Changes to an antibody Fv against an SCP2 domain

The surface this antibody covers spans exposed strands, neighbouring loops and a largely hydrophobic helical patch on an SCP2 domain-containing protein from an Alphaproteobacteria bacterium. All structures and binding effects here are computed, and none is measured.

Target: MSDANTPNSLLAAAQKTFTEPFGGAITLLVEGGSDKAIRIDGRKTPPVVSAANAGGKADCIWRAAPDILLRAISGERGFESVYVSGQLSICGDMSVVARLNLKQAK

Starting Fv: VH: EVQLVQSGAEVKKPGESLKISCKGSGYRFTWYWLGWVRQMPGKGLEWMGIIDPYDDNTRYSPSFQGQVTISADKSISTAYLQWSSLKASDTAMYYCAREHNSPGTFAFWGQGTLVTVSS VL: DIVMTQSPDSLAVSLGERATINCKSSQSLYDSKFGIDLLAWYQQKPGQPPKLLIYWAKKRFSGVPDRFSGSGSGTDFTLTISSLQAEDVAVYYCQQGYTSPPTFGQGTKVEIK

The predicted pose of the binder on its target:
């Protein structure tokens, strides 16, 4: 169930989940008419999560509906599951995704 | 409907510069990486490079690094491929193509721009 | 760079018969994190741009007829056209999308016998 503060909910979830550097950066783009984006800079220790266009360039784009993005970044094997099901789309550098481990979401 | 419309065919001489374009429509231009593929006459496909129009982040195949420049103008949903000094060996068909759901994989293609470089 | 090698270079098949195209990569394309192979197949008809047929080695892209299927894993992959139609005359390319730069096979030309 999507809520009115989907970008803020995603920002908070990303801040909780992305706690280990992964040597790259990701742009999260929310499908459903929103132009808002979230930047996750995993080149930093700890990673820096911010509104779009902060910092340097990202290595990949993740796109999905708000609830799918939240699921992707909030749970064990969340993004792998929603990616292979086709609910999450990824453009750009696959090596960043390969290095990523989000088991710390709990 | 996703469309990629490329600029028209070009006939040039060696040493001349050239900038060809690819205009995307039917989707949010900055949301997808867009790349360029070369096809020399009678030959196969060669991945040249790709751009993230959101950040202007570019990546090139080693074979094309320093040989061409890939750029984008997101205000008009357009990507470019350009040469500062064409060679006869640059004669080819050039396609722009957009990623979808698998990095490095092109789901949507422009119609191609034929570039002919001859003395 | 990952080298992609197709076989055969050229294939003549009677209408309604099965066409089989092989693709071999110089290293594994299997990603164990996702359980998929990052291999795509494209069709290029004469005078047209390429068209995506298959991605993740086995998944048909939207609008692609059921007669096209992909199989294989790791380094060995196959595109099968179960019953060749006249409109399937084209050059077919495999492409790895796992490492940069993505690379294409040399192509396989499919003709009507």
């Amino acid at each position: 169930m999507s809520d009115a503060n989907t970008p803020n909910s995603l920002l908070a979830a990303a801040q909780k989940t992305f706690t280990e550097p992964f040597g790259g950066a990701i742009t999260l783009l929310v499908e459903g008419g929103s132009d808002k984006a979230i930047r996750i800079d995993g080149r930093k220790t700890p990673p820096v999560v911010s509104a779009a266009n902060a910092g340097g360039k990202a290595d990949c784009i993740w796109r999905a509906a708000p609830d799918i993005l939240l699921r992707a970044i909030s749970g064990e094997r969340g993004f792998e599951s929603v990616y292979v099901s086709g609910q999450l789309s990824i453009c750009g550098d696959m090596s960043v995704v390969a290095r990523l481990n989000l088991k710390q979401a709990k | 409907e996703v469309q990629l419309v490329q600029s028209g065919a070009e006939v040039k001489k060696p040493g001349e510069s050239l900038k060809i374009s690819c205009k995307g429509s039917g989707y949010r231009f900055t949301w997808y990486w867009l790349g360029w593929v070369r096809q020399m006459p009678g030959k196969g496909l060669e991945w040249m490079g790709i751009i993230d129009p959101y950040d202007d982040n570019t990546r090139y195949s080693p074979s094309f690094q320093g040989q061409v420049t890939i750029s984008a103008d997101k205000s008009i949903s357009t990507a470019y491929l350009q040469w500062s000094s064409l060679k006869a060996s640059d004669t080819a068909m050039y396609y722009c193509a957009r990623e979808h759901n698998s990095p490095g994989t092109f789901a949507f293609w422009g119609q191609g721009t034929l570039v002919t470089v001859s003395s | 760079d990952i080298v992609m090698t197709q076989s055969p270079d050229s294939l003549a098949v009677s209408l309604g018969e099965r066409a089989t195209i092989n693709c071999k990569s110089s290293q594994s394309l299997y990603d164990s994190k996702f359980g998929i192979d990052l291999l795509a197949w494209y069709q290029q008809k004469p005078g047209q741009p390429p068209k995506l047929l298959i991605y993740w080695a086995k998944k048909r892209f939207s609008g692609v007829p059921d007669r096209f299927s992909g199989s294989g894993s790791g380094t060995d992959f196959t595109l099968t056209i179960s019953s060749l139609q006249a409109e399937d005359v084209a050059v077919y390319y495999c492409q790895q999308g796992y490492t940069s730069p993505p690379t294409f096979g040399q192509g396989t030309k499919v003709e009507i016998k």

Numbering runs sequentially along each chain. Antibody residues are marked heavy or light, and all others belong to the target. Each step makes one change to the parent sequence, the best design so far.

Step 1. Heavy P103G, in CDR-H3, ranks higher and becomes the parent sequence. Proline rests against target I90 and M94, whereas glycine makes a backbone-to-backbone hydrogen bond with I90, as heavy N101 now also does. Removing the ring frees a backbone NH and probably lets the loop pair with the target strand.

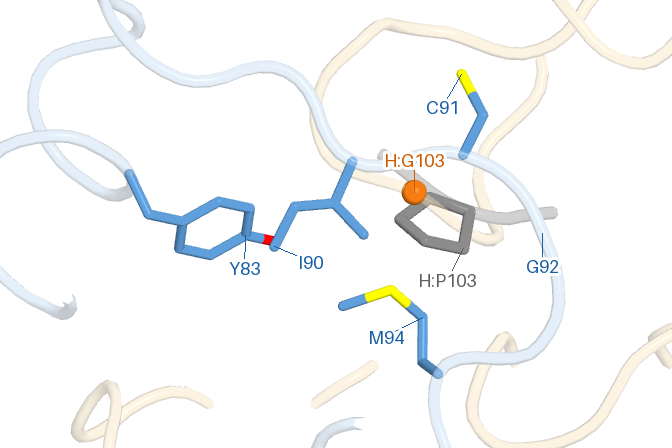
Heavy P103G, with the old side chain in gray, the new residue in orange and target residues, including I90 and M94, in blue. Here and below, any dashes link polar atoms that lie close in one sampled model; the text counts only contacts that most of the models share.

Step 2. Heavy W33Y, in CDR-H1, is predicted to bind far worse. Tryptophan lies against target D59, C91 and G92. Tyrosine keeps the latter two, reaches I61 and hydrogen-bonds to the backbone of A58, D59 and C60. These polar contacts apparently cannot replace the broad indole ring.

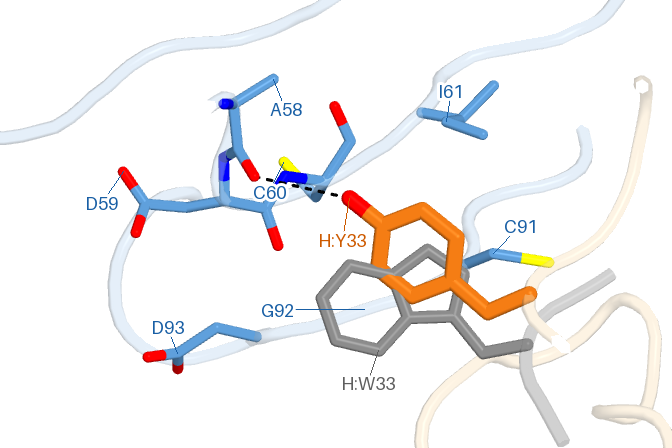
Heavy W33Y among target A58, D59, C60, I61, C91 and G92.

Step 3. Heavy G103D, in CDR-H3, ranks far lower. Glycine pairs with the backbone of target I90, but the variant cannot be placed reliably. A charged side chain may not fit so close to the strand.

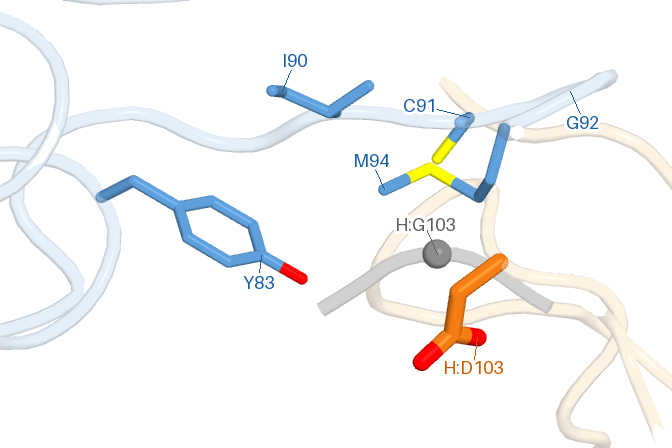
Heavy G103D, laid onto the parent's pose, near target I90 and M94.

Step 4. With heavy S102W, in CDR-H3, predicted binding is reduced. Serine's backbone hydrogen-bonds to target Y83, while tryptophan only grazes Y83, G86 and I90. Light W56 also loses its hydrogen bond to Y83, suggesting that the added bulk disturbs a spot shared by both chains.

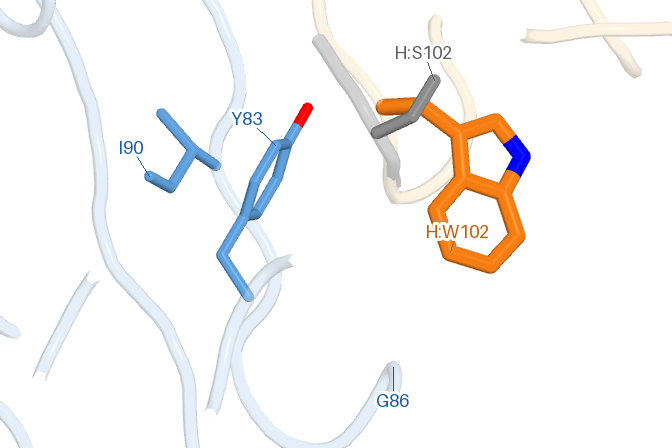
Heavy S102W beside target Y83, G86 and I90.

Step 5. Heavy N57E, in CDR-H2, underperforms badly in silico. Asparagine leans on target K57 and hydrogen-bonds to the A58 backbone, whereas glutamate yields no dependable complex. The nearby lysine seemingly does not compensate for a longer side chain lacking the amide's donor group.

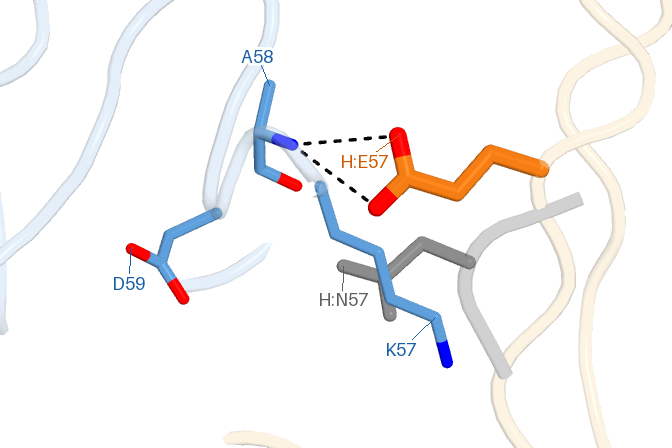
Heavy N57E beside target K57, A58 and D59.

Step 6. Heavy N57A, at the same site, ranks far lower. Its placement is also uncertain, and alanine has no side-chain group to bond with target A58. Together, the two replacements point to a need for the short amide itself.

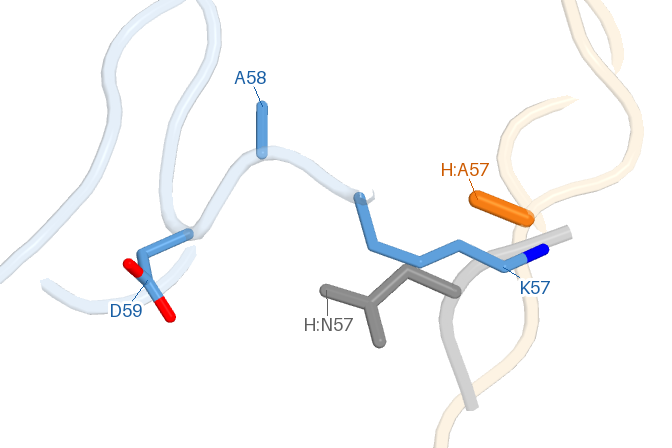
Heavy N57A with target K57, A58 and D59.

Step 7. Heavy D55L, in CDR-H2, is expected to reduce affinity sharply. Aspartate contacts target K57 and hydrogen-bonds to the A58 backbone, but leucine merely brushes A54 and I61. Heavy N57 loses its own bond to A58, so the two polar residues may hold this loop together.

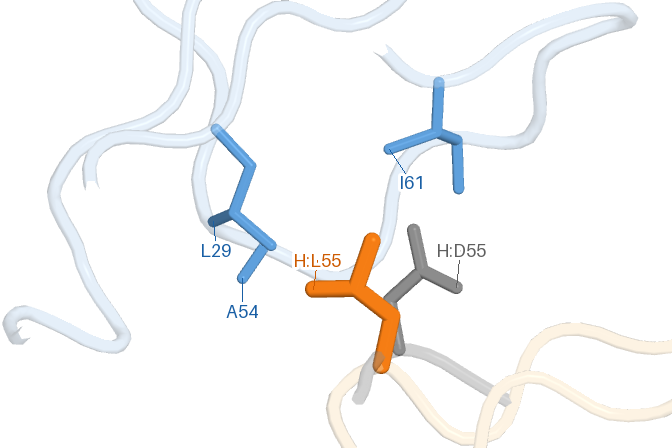
Heavy D55L near target L29, A54 and I61, with the parent laid onto the new pose.

Step 8. Heavy E99D, in CDR-H3, greatly reduces predicted binding. Glutamate lies along target C91 and hydrogen-bonds to the G92 backbone, while the variant has no trustworthy pose. Since the charge is unchanged, shorter reach is the likely cause.

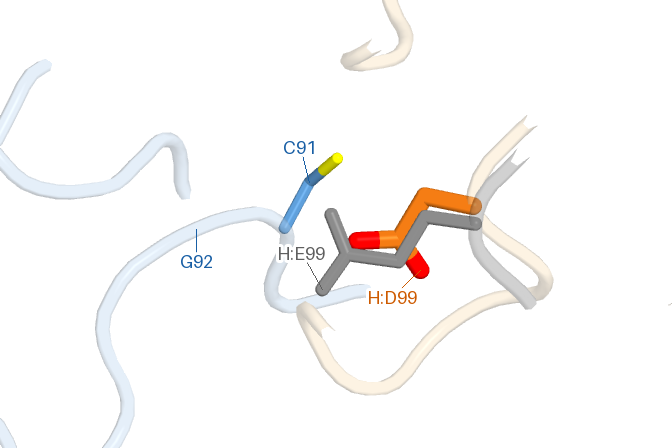
Heavy E99D beside target C91 and G92.

Step 9. Heavy G104N, in CDR-H3, ranks far below the parent sequence. Both residues only skim target G92 and M94, so local contacts do not explain this. Light W56, light Y98 and light S100 lose interactions with target Y83, S95 and D93 respectively, perhaps because the light chain shifts.

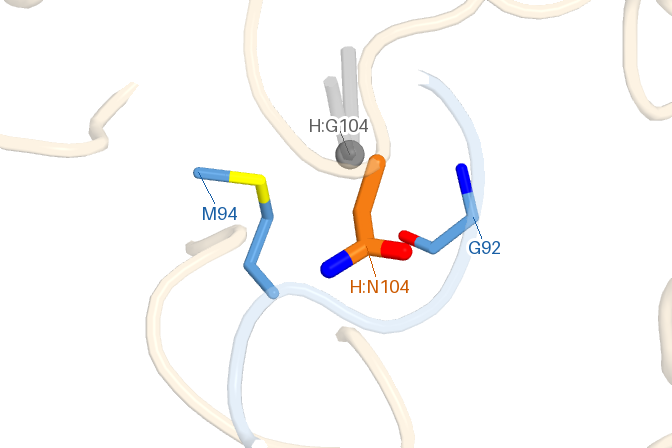
Heavy G104N near target G92 and M94.

Step 10. Heavy Y54G, in CDR-H2, is predicted to bind much worse. The tyrosine ring covers target L29, whereas glycine makes no lasting contact, and heavy D55 loses its bond to A58. The ring probably both shields a hydrophobic strand residue and steadies its own loop.

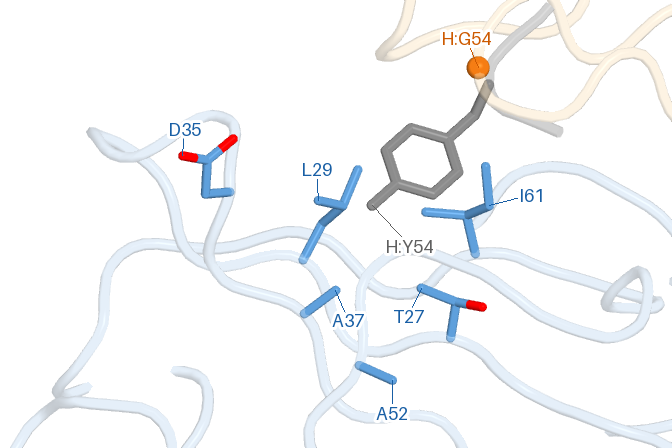
Heavy Y54G facing target T27, L29, A37 and A52.

Step 11. Heavy W31Q, in CDR-H1, strongly underperforms in silico. Tryptophan sits against target E31 and R63. Glutamine touches L29 and R63 and retains the backbone hydrogen bond to R63, but heavy D55 lets go of K57 and A58. A wide aromatic face may suit the flat arginine group better than an amide does.

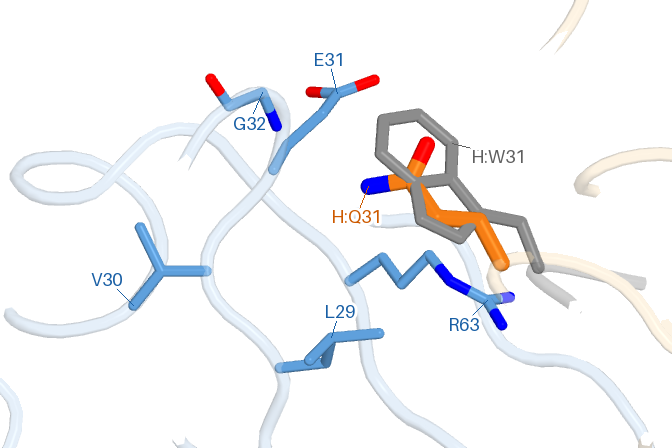
Heavy W31Q beside target L29, E31 and R63.

Step 12. Heavy N101D, in CDR-H3, improves predicted binding and is carried forward. Aspartate preserves asparagine's contact with target S89 and its backbone pairing with I90, adding a salt bridge to R63 and a hydrogen bond to S89. The gain plausibly comes from supplying a complementary charge with almost no change in shape.

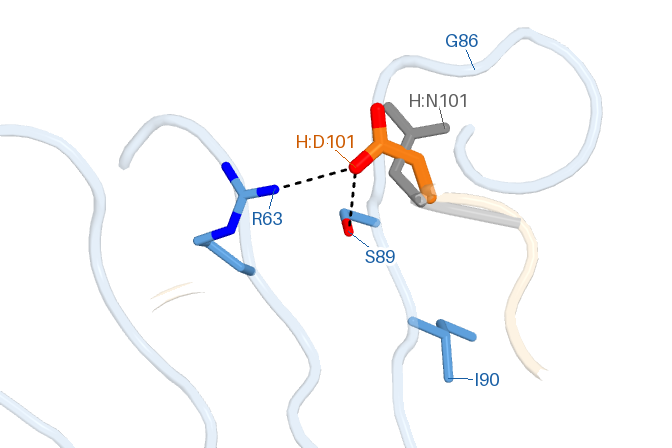
Heavy N101D among target R63, S89 and I90.

Step 13. Heavy D52Y, in CDR-H2, ranks lower. Either side chain contacts target I61, but with tyrosine present, heavy Y32 parts from C91 and heavy W33 from D59. The larger residue may displace its CDR-H1 neighbours.

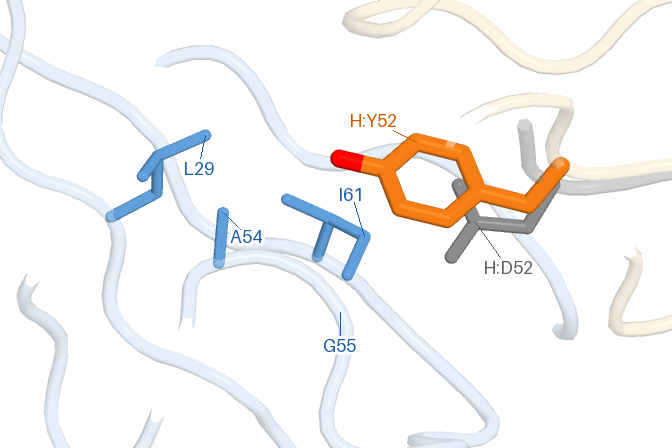
Heavy D52Y near target L29, A54, G55 and I61.

Step 14. For heavy W33F, in CDR-H1, predicted binding is much reduced. Phenylalanine keeps the contacts with target D59, C91 and G92 and adds C60 and I61, so the contacts offer no explanation. As tyrosine also fares poorly, the indole's size or shape seems important.

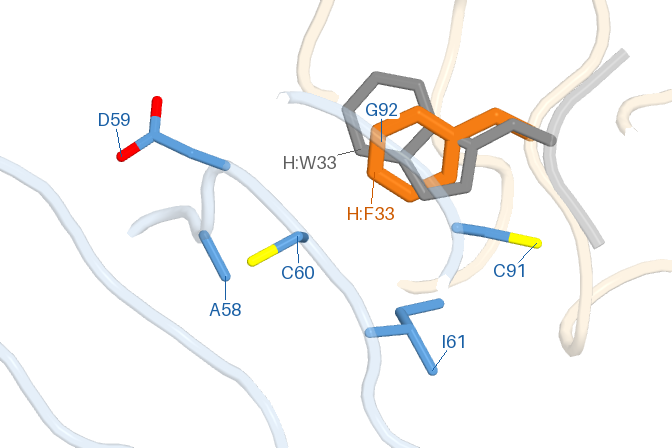
Heavy W33F among target D59, C60, I61, C91 and G92.

Step 15. Heavy W31R, in CDR-H1, ranks far lower. Arginine forms a salt bridge with target E31 and still touches R63, but gives up tryptophan's contact with L29. Heavy Y32 also loses its hold on R63, which may tolerate a positive neighbour poorly.

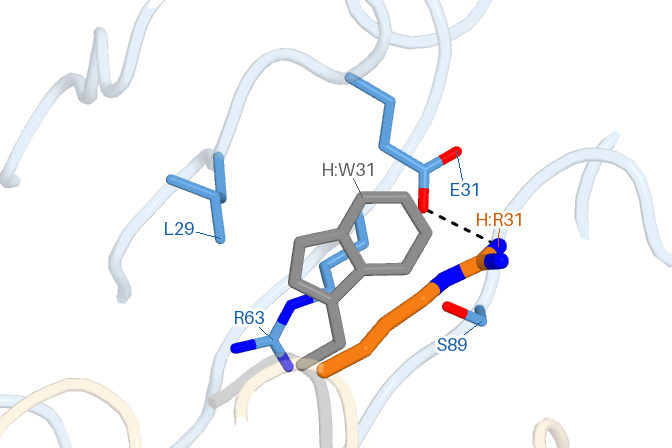
Heavy W31R with target L29, E31 and R63.

Step 16. Heavy G103Y, in CDR-H3, underperforms in silico by a wide margin. Where glycine bonds to the backbone of target I90, tyrosine gives no credible bound arrangement. With proline and aspartate also trailing glycine, this position appears to need minimal bulk or glycine's backbone freedom.

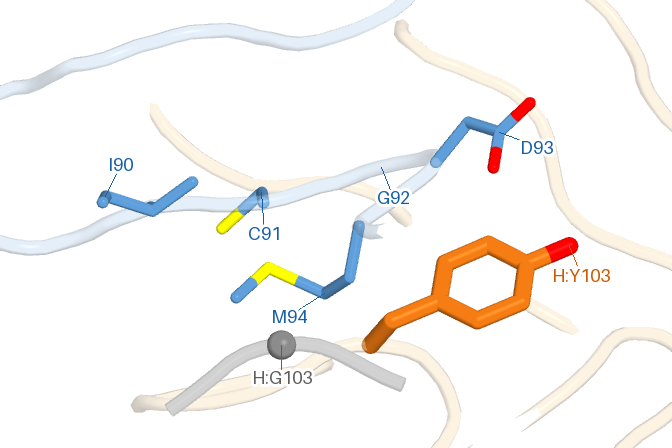
Heavy G103Y beside target I90 through M94.

Step 17. Light F34L, in CDR-L1, is expected to enhance affinity and joins the parent sequence. Leucine keeps phenylalanine's contacts with target F79, Y83 and V97, trading E80 and V84 for M94. Light D31 gains a hydrogen bond to the A98 backbone, and light K33 reaches E76. The smaller hydrophobic residue may let the loop settle better against the helices.

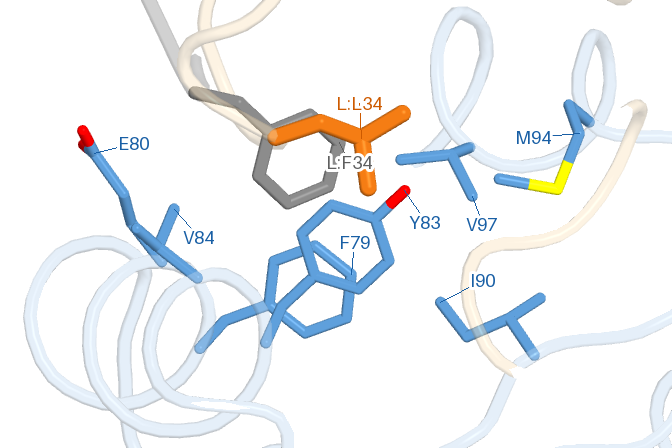
Light F34L among target F79, E80, Y83, V84, M94 and V97.

Step 18. Heavy W31E, in CDR-H1, is predicted to bind worse. Glutamate forms a salt bridge with target R63 but loses tryptophan's contact with target E31, and heavy D55 again releases K57 and A58. Neutral, positive and negative replacements all fall short, which suggests that aromatic surface matters more here than charge pairing.

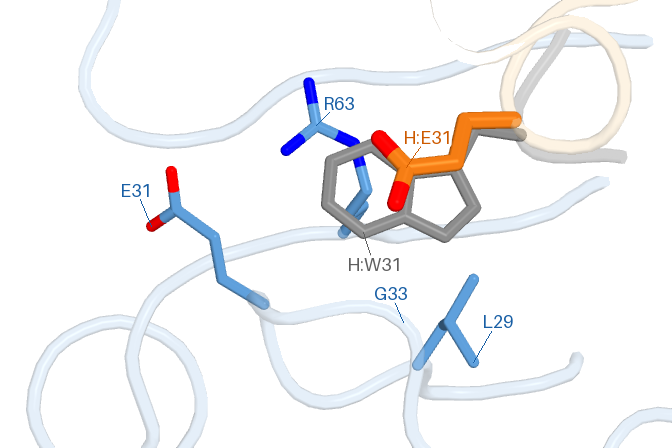
Heavy W31E near target L29, E31 and R63.

The best design carries heavy P103G/N101D and light F34L. It ranks far higher than the starting Fv, and its interface is predicted with confidence.

Final Fv: VH: EVQLVQSGAEVKKPGESLKISCKGSGYRFTWYWLGWVRQMPGKGLEWMGIIDPYDDNTRYSPSFQGQVTISADKSISTAYLQWSSLKASDTAMYYCAREHDSGGTFAFWGQGTLVTVSS VL: DIVMTQSPDSLAVSLGERATINCKSSQSLYDSKLGIDLLAWYQQKPGQPPKLLIYWAKKRFSGVPDRFSGSGSGTDFTLTISSLQAEDVAVYYCQQGYTSPPTFGQGTKVEIK

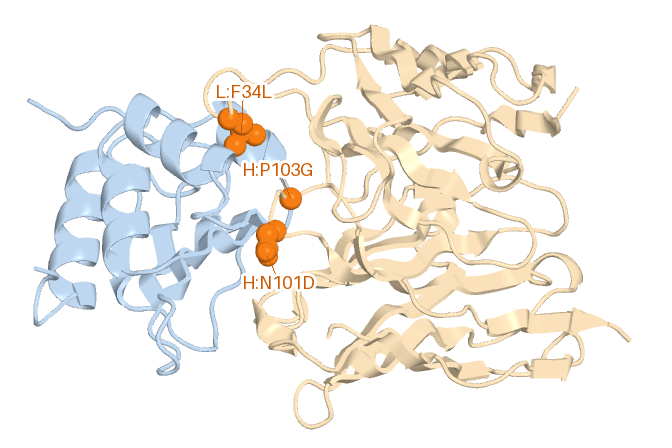
The final complex, with the target in pale blue, the antibody in pale orange and the changed side chains as orange spheres.

The predictions favor a binder whose CDR-H3 pairs with the target strand at I90. That calls for glycine at heavy 103 and 104, a small serine at heavy 102, aspartate at heavy 101 to engage R63 and S89, and glutamate's full reach from heavy 99 to G92. Alongside, they favor tryptophan at heavy 31 over R63 and at heavy 33 over C91 and G92, with heavy Y54 covering L29. The target loop at K57 and A58 is best matched by short polar residues, heavy D55 and heavy N57, while the helical patch prefers leucine to phenylalanine at light 34.

The predictions disfavor extra bulk at heavy 52 or 102 to 104, smaller replacements for the heavy-chain aromatics, and changes to the side chains that bond to the A58 and G92 backbone. In these models, a new salt bridge pays off when it preserves the existing fit, but not when it costs a tryptophan.